Side-chain replacements in a nanobody against a Pantoea protein

The target is a plasmid stabilization system protein from an unclassified Pantoea.

Target sequence: MHKISRQALKDINLLYNRFLSQFCPDQARKILKEIEECIDLISCFPETGKDCCHLMKGLRQYSYRGCVFYYRLHKKHVYIIRMLDGESEHNLSGKSEQ

Starting nanobody, numbered sequentially along the chain: QVQLQESGGGLVQAGGSLRLTCALSERVSNNYVLGWFRQPPGKEREFVASLNLARGVTHYTDSVKGRFTISRDNAENTLYLQMNSLKTEDTAVYYCAAKYVSPGHTGFSEVYWGQGTQVTVSS

Here is the predicted structure of the unmutated complex.
């Protein structure tokens, strides 16, 4: 079982729209399916990712094809907090409050 | 409790192949996810591949995709990792892992680990 934050849903949608504009609908659908498969892996086998306690207690990260999934474990759920790519990671520190 | 035993590691030249075997002490239900992890020298253990038994889906880390294949023999309670086109950076202790996961269970069960098998790839 997993939950996806609103910001993570925005991250995924941004990537999907970028693929749609830069490639074609089939390629955009393929990346979305790969994202879903990564989330399924993380949810079933959260030990897949690395511990990121230096950023936040309980935080883990998993990298796949230039994307980094940030998630935390909470009792019965895996919470997908962010899914960042190269452009999103570059903007991460400047995103608060603008 | 499931016990795991790896075998098939060894010394191989770059470009070569190895097949790792993981014997499970008992037949596991489709509610298990099976996997391979590795620990390179001086580094933390990292994910290599997984097989979700319920969904029949495999997943691979980027650095091994297209070269490694995870599979299992349900009749013999055995998980395999076929490693082709080996590179020196594949040198590590390889561990098999098993984890019980249920759609109705949202808590995290313990991961069962094997003892590890050394793979050394020389140039």
């Amino acid at each position: 079982m997993h939950k996806i934050s609103r910001q993570a849903l925005k991250d995924i949608n941004l990537l999907y729209n970028r693929f749609l504009s830069q490639f074609c609908p089939d390629q955009a659908r393929k990346i979305l399916k790969e994202i879903e498969e990564c989330i399924d892996l993380i949810s079933c086998f959260p030990e897949t990712g690395k511990d990121c306690c230096h950023l936040m207690k309980g935080l883990r990260q998993y990298s796949y094809r230039g994307c980094v999934f940030y998630y935390r474990l909470h009792k019965k759920h895996v919470y997908i907090i962010r899914m960042l790519d190269g452009e999103s990671e570059h903007n991460l520190s400047g995103k608060s409050e603008q | 409790q499931v016990q795991l035993q790896e075998s098939g590691g060894g010394l191989v030249q770059a470009g070569g192949s190895l097949r790792l075997t993981c014997a499970l002490s008992e037949r596991v239900s489709n509610n298990y996810v099976l996997g391979w992890f590795r620990q390179p020298p001086g580094k933390e253990r990292e994910f290599v591949a997984s097989l979700n038994l319920a969904r029949g889906v495999t997943h691979y880390t980027d650095s091994v995709k297209g070269r490694f294949t995870i599979s299992r023999d349900n009749a013999e309670n055995t998980l395999y990792l076929q490693m082709n086109s080996l590179k020196t950076e594949d040198t590590a202790v390889y561990y098999c892992a098993a984890k019980y996961v249920s759609p109705g269970h949202t808590g995290f069960s313990e991961v069962y680990w094997g003892q590890g098998t050394q793979v050394t790839v020389s140039s």

All structures and binding effects here are computed predictions, and experiments might show otherwise.

The first variant changes the binder's Asn52, in CDR2, which only grazes target Cys44. N52W gives a better predicted binder and becomes the baseline, the design on which further replacements are made and judged. Trp52 lies against target Asp40 and Cys44, so its broad ring probably covers helix surface that asparagine leaves exposed.

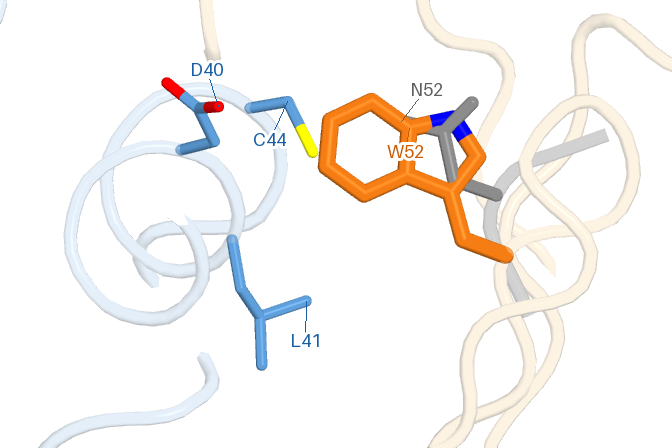
N52W beside target Asp40, Leu41 and Cys44, with the old side chain gray, the new one orange and target residues blue. Here and below, any dashes link polar atoms that lie close in one sampled model; only those that persist from model to model count as bonds in the text.

W52I exchanges that ring, resting on target Asp40 and Cys44, for a branched aliphatic group. In this binder, the replacement sharply reduces predicted binding, so Trp52 stays. Ile52 makes no lasting contact, suggesting that hydrophobicity is of little use here without reach.

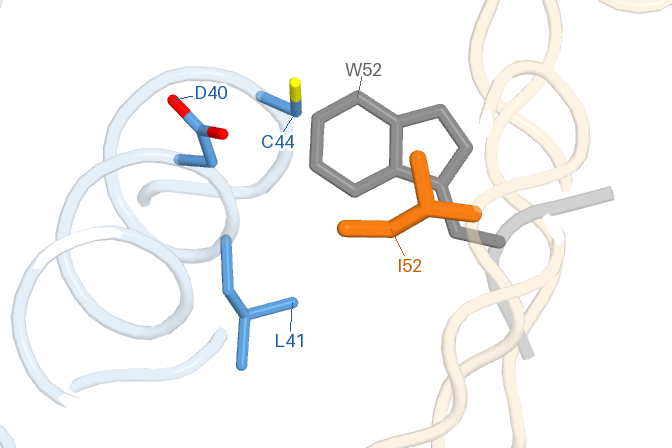
W52I near target Asp40, Leu41 and Cys44.

F108S removes a CDR3 ring that sits against target Leu73, Lys76 and His77. Following this replacement, the binder is expected to bind less tightly. Binder Thr106 picks up target Cys44, but Ser108 finds no stable partner, which likely leaves the ring's patch uncovered in this design.

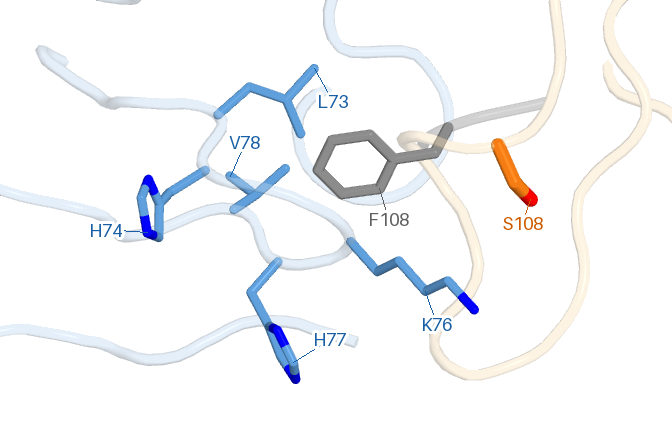
F108S with target Leu73, Lys76 and His77.

G107F adds a ring where the binder's glycine brushes target Ser43, Cys44 and Pro46. Modeling suggests that the binder loses much of its affinity. It cannot be placed reliably on the target, perhaps because phenylalanine is too bulky for so close an approach.

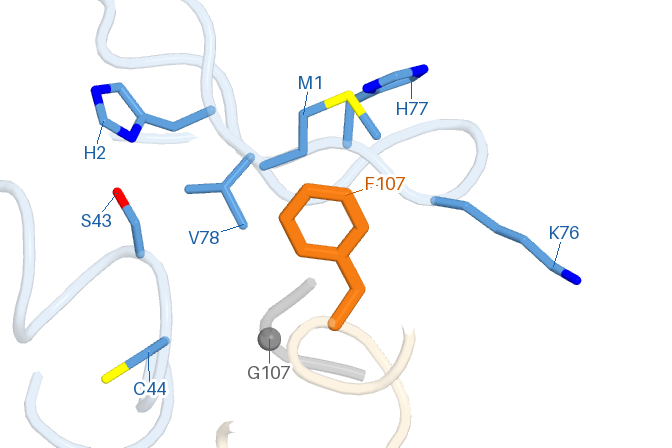
G107F overlaid on the baseline pose, near target Ser43, Cys44, Lys76 and Val78.

H105S+V111I alters binder His105, which skims target Met1, and Val111, which rests on target Phe45 and Glu47. Predicted affinity turns out lower. Ile111 keeps the same partners, while Ser105 has none. Binder Ser50 and Thr106 gain target Phe45 and Cys44 respectively, and binder Lys99 leaves Cys44. These shifts do not clearly explain the loss.

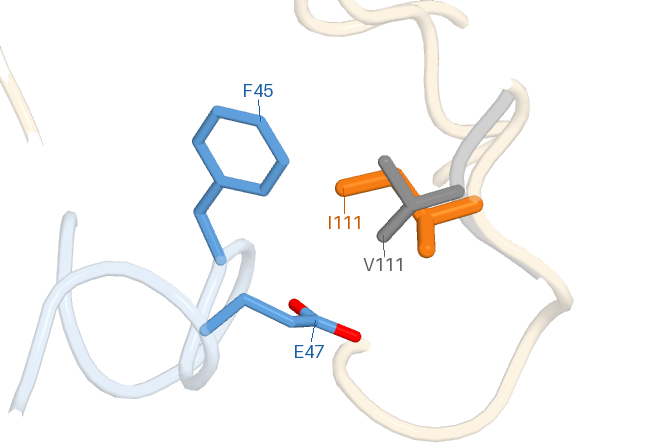
V111I beside target Phe45 and Glu47.

V101R+F108E puts charges in place of binder Val101, on target Cys44, and binder Phe108, on target Leu73, Lys76 and His77. The prediction is a far worse binder, with no dependable bound arrangement. Burying charges at formerly nonpolar contacts is probably costly, though either replacement could be responsible.

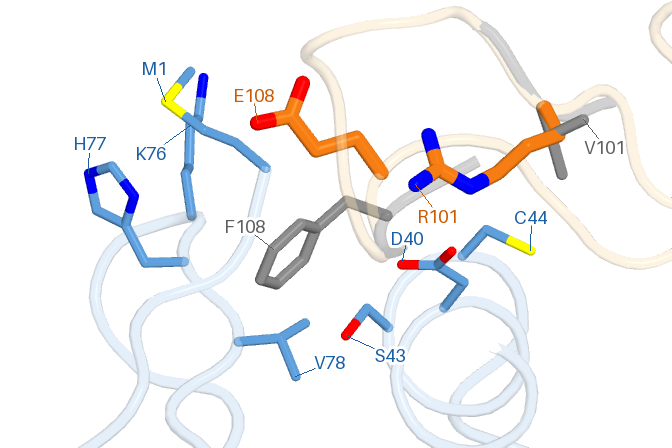
V101R+F108E overlaid on the baseline pose, near target Cys44, Lys76 and His77.

Y100N+G107P changes binder Tyr100, which has no regular partner, and Gly107, lightly touching target Ser43, Cys44 and Pro46. In this binder, the pair boosts predicted binding and joins the baseline. Pro107 nestles against target Pro46, Lys76 and Val78, and binder Thr106 hydrogen-bonds to the target's Cys44 backbone. Binder Lys99 and Phe108 give up target Cys44 and His77 respectively. Proline plausibly adds a compact nonpolar surface while stiffening the loop, but its effect is not separated from that of Asn100, which stays off the target.

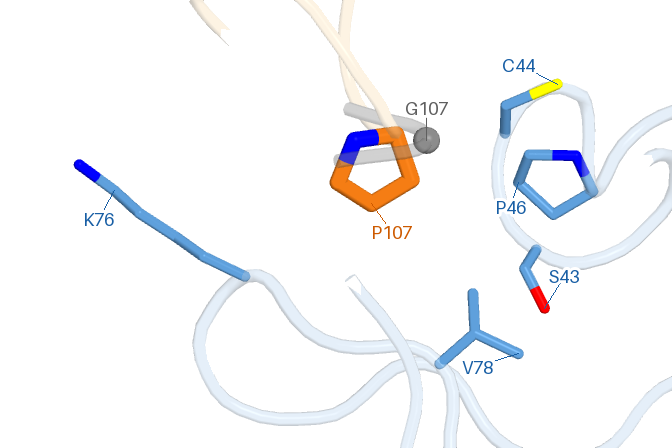
G107P with target Pro46, Lys76 and Val78.

V33I+H105S+F108S replaces binder Val33, in CDR1 against target Phe45, binder His105, now without a partner, and binder Phe108, on target Leu73 and Lys76. Following these replacements, the binder is expected to bind more tightly, and all are carried forward. Ile33 keeps Phe45, Ser105 stays free, and Ser108 hydrogen-bonds to the backbone of target Lys75. Binder Thr106 moves from target Cys44 to Lys76, and binder Pro107 adds target His77. F108S alone was unfavorable earlier, so proline may now cover the patch that once needed phenylalanine. No single replacement can be credited.

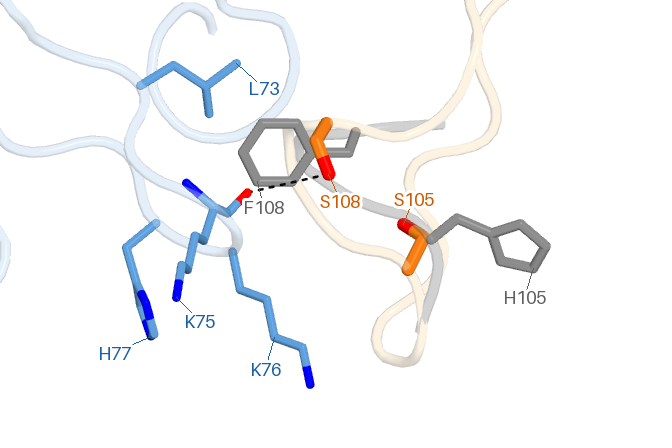
F108S and H105S with target Leu73, Lys75, Lys76 and His77.

I33V+S105G+P107G trims binder Ile33, on target Phe45, the unengaged binder Ser105, and binder Pro107, on target Pro46, Leu73 and Lys76 through Val78. Modeling suggests a large loss of affinity. Val33 still meets Phe45 and Gly105 grazes target Met1, but Gly107 makes only glancing contacts and Ser108 loses its hydrogen bond. With neither proline at 107 nor phenylalanine at 108, a more flexible loop probably lacks an anchor.

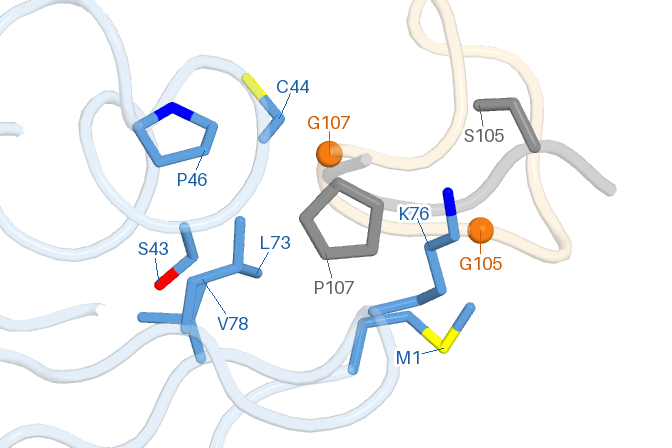
P107G and S105G near target Met1, Pro46, Lys76 and Val78.

H59R+S109R alters binder His59, which sits among target Cys38, Leu41, Tyr62 and Tyr64 and hydrogen-bonds to Tyr62, and binder Ser109, just reaching target Glu47. Computed affinity turns out far lower. No reliable complex emerges, so the cause is uncertain, but a long, charged arginine may fit poorly in histidine's largely nonpolar niche.

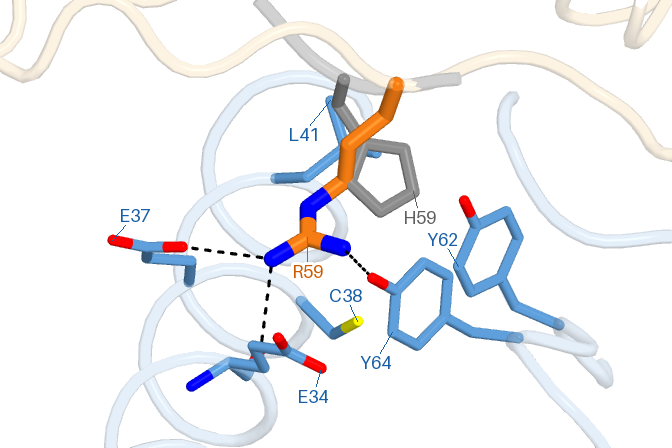
H59R among target Cys38, Leu41, Tyr62 and Tyr64.

I33V+W52L+H59Y changes the binder residues on target Phe45, on Asp40 and Cys44, and in the Tyr62 niche, respectively. The result is a much worse predicted binder. Val33 keeps Phae45, Leu52 retains only Cys44, and Tyr59 turns toward target Glu37, Asp40 and Leu41, hydrogen-bonding to Asp40. Binder Lys65 loses its salt bridge to target Glu34. New contacts elsewhere apparently cannot make up for less coverage at 52 and the departure from the target's tyrosines.

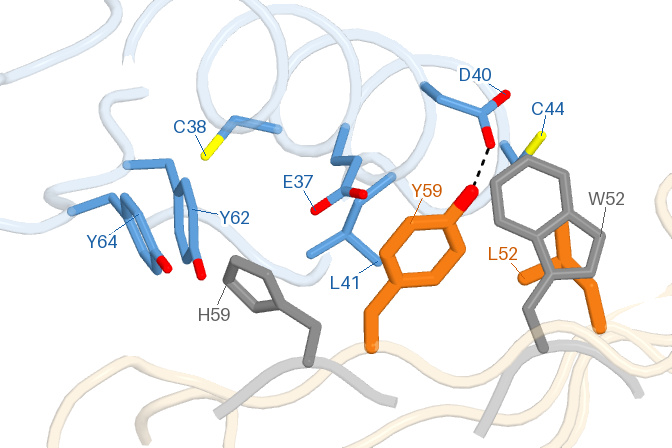
H59Y and W52L with target Glu37, Asp40, Leu41, Cys44 and Tyr62.

R55E+T106R reverses the charge of binder Arg55, salt-bridged to target Asp40, and replaces binder Thr106, against target Lys76. In this binder, the pair greatly reduces predicted binding and leaves the docking uncertain. Each replacement would bring like charges together, so repulsion at either site is plausible.

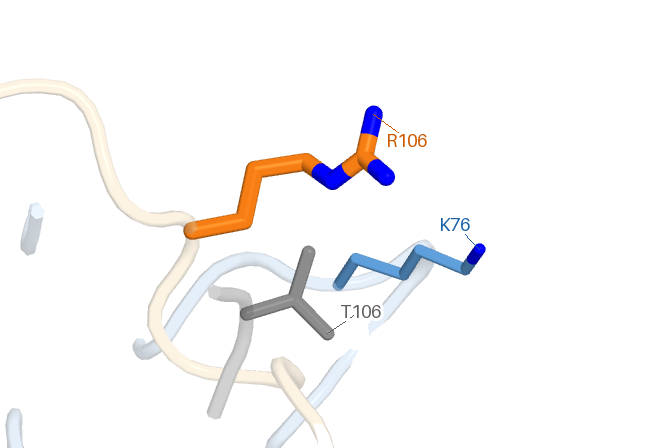
T106R beside target Lys76.

S108G removes the side chain of the binder serine that hydrogen-bonds to the backbone of target Lys75. Following it, the binder is expected to bind about as tightly as the baseline, which keeps Ser108. Gly108 merely brushes target Leu73, suggesting that the bond adds little, perhaps because water can serve as well.

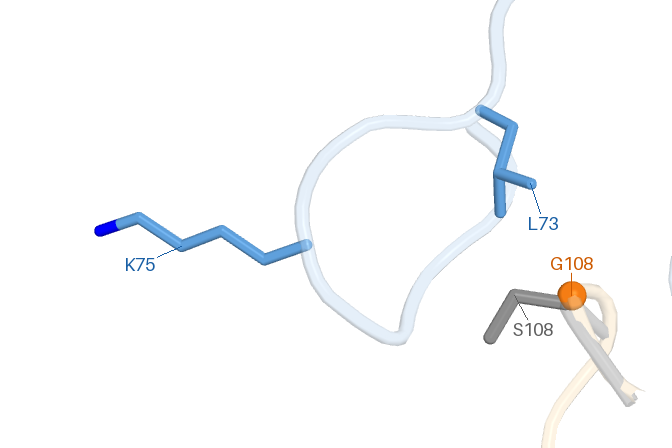
S108G near target Leu73 and Lys75.

H59Y, now alone, enlarges the binder ring lying among target Cys38, Leu41, Tyr62 and Tyr64. Modeling suggests that the binder loses affinity. Tyr59 retains only Leu41, while in the binder's framework Asp62 lets go of target Tyr64 and Arg65, and Lys65 of target Glu34. Tyrosine seems to fit the niche poorly and unsettle its neighbors.

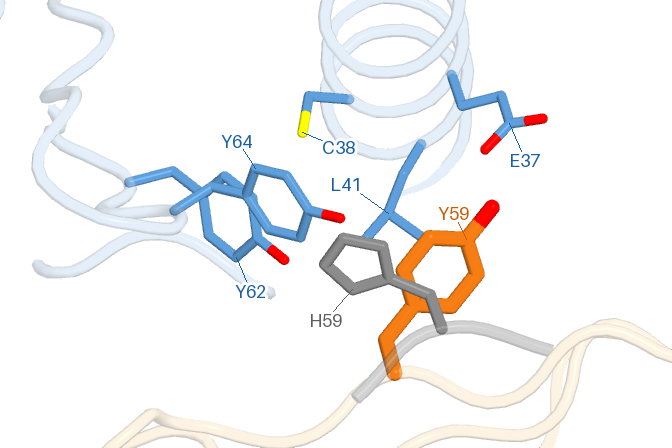
H59Y among target Cys38, Leu41, Tyr62 and Tyr64.

I33Y puts an aromatic ring where the binder's isoleucine meets target Phe45. Predicted affinity turns out lower. Tyr33 reaches target Leu41 and Cys44 as well, but binder Trp52 loses target Asp40 and Cys44. The larger side chain probably wins its contacts by displacing a useful neighbor.

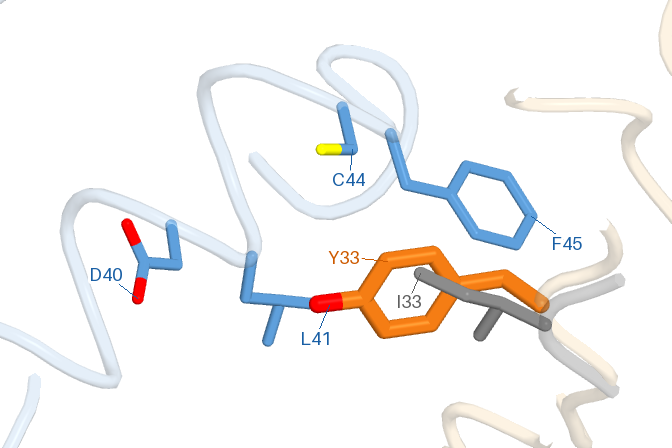
I33Y with target Asp40, Leu41, Cys44 and Phe45.

R55A+S109R shortens binder Arg55, paired with target Asp40, and lengthens binder Ser109, at the edge of target Glu47. The prediction is a far weaker binder, with no settled placement. Losing the salt bridge is a likely cause, although S109R also appears in an earlier unfavorable pair and may contribute.

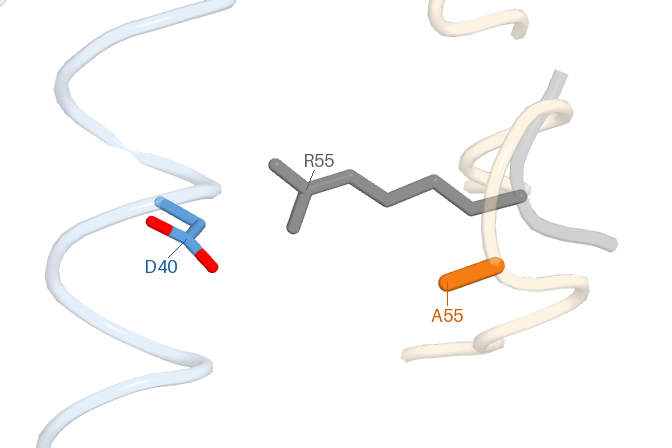
R55A beside target Asp40.

I33W+H59L replaces binder Ile33, on target Phe45, and binder His59, in the target's Tyr62 niche. In this binder, the pair strongly reduces predicted binding. Trp33 trades Phe45 for target Leu41 and Cys44, and binder Trp52 loses Cys44. Leu59 keeps target Cys38 and Leu41 but neither tyrosine. Crowding at 33 and the missing ring and hydrogen bond at 59 may both matter.

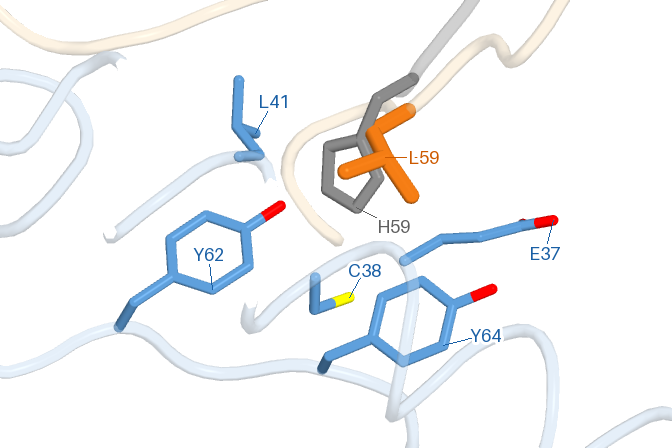
H59L among target Cys38, Leu41, Tyr62 and Tyr64.

The best design overall is V33I+N52W+Y100N+H105S+G107P+F108S, predicted to bind far better than the start, with a confidently modeled interface.

Its sequence: QVQLQESGGGLVQAGGSLRLTCALSERVSNNYILGWFRQPPGKEREFVASLWLARGVTHYTDSVKGRFTISRDNAENTLYLQMNSLKTEDTAVYYCAAKNVSPGSTPSSEVYWGQGTQVTVSS

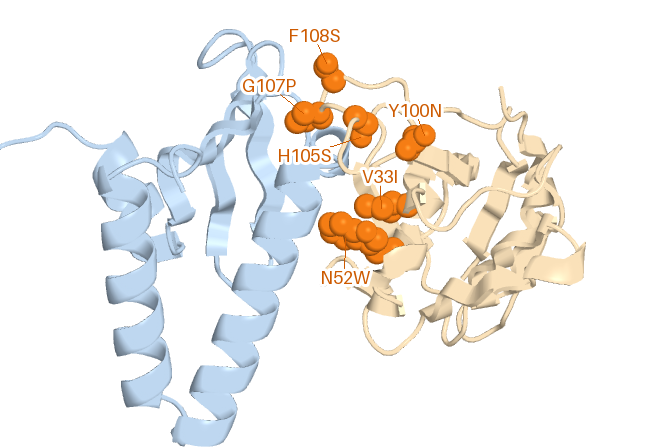
The final complex, with the target pale blue, the binder pale orange and side chains that differ from the start as orange spheres.

The predictions favor a binder that covers the target's Asp40 to Thr48 stretch with closely fitted side chains: tryptophan at 52, a modest aliphatic residue such as isoleucine at 33, and the original Phe37, Phe47, Val101 and Val111. Histidine at 59 suits the niche by target Tyr62 and Tyr64, while binder Arg55 and Lys99 complement target Asp40 and Glu47. In CDR3, the favored designs set proline at 107 against target Pro46 and the Leu73 to Val78 segment, and in that setting 108 can be small.

The predictions disfavor smaller side chains at 52, aromatic bulk at 33 or 107, tyrosine at 59, and a loop lacking both Pro107 and Phe108. They also argue against removing Arg55 or adding charges at the interface, though that evidence comes only from combined replacements.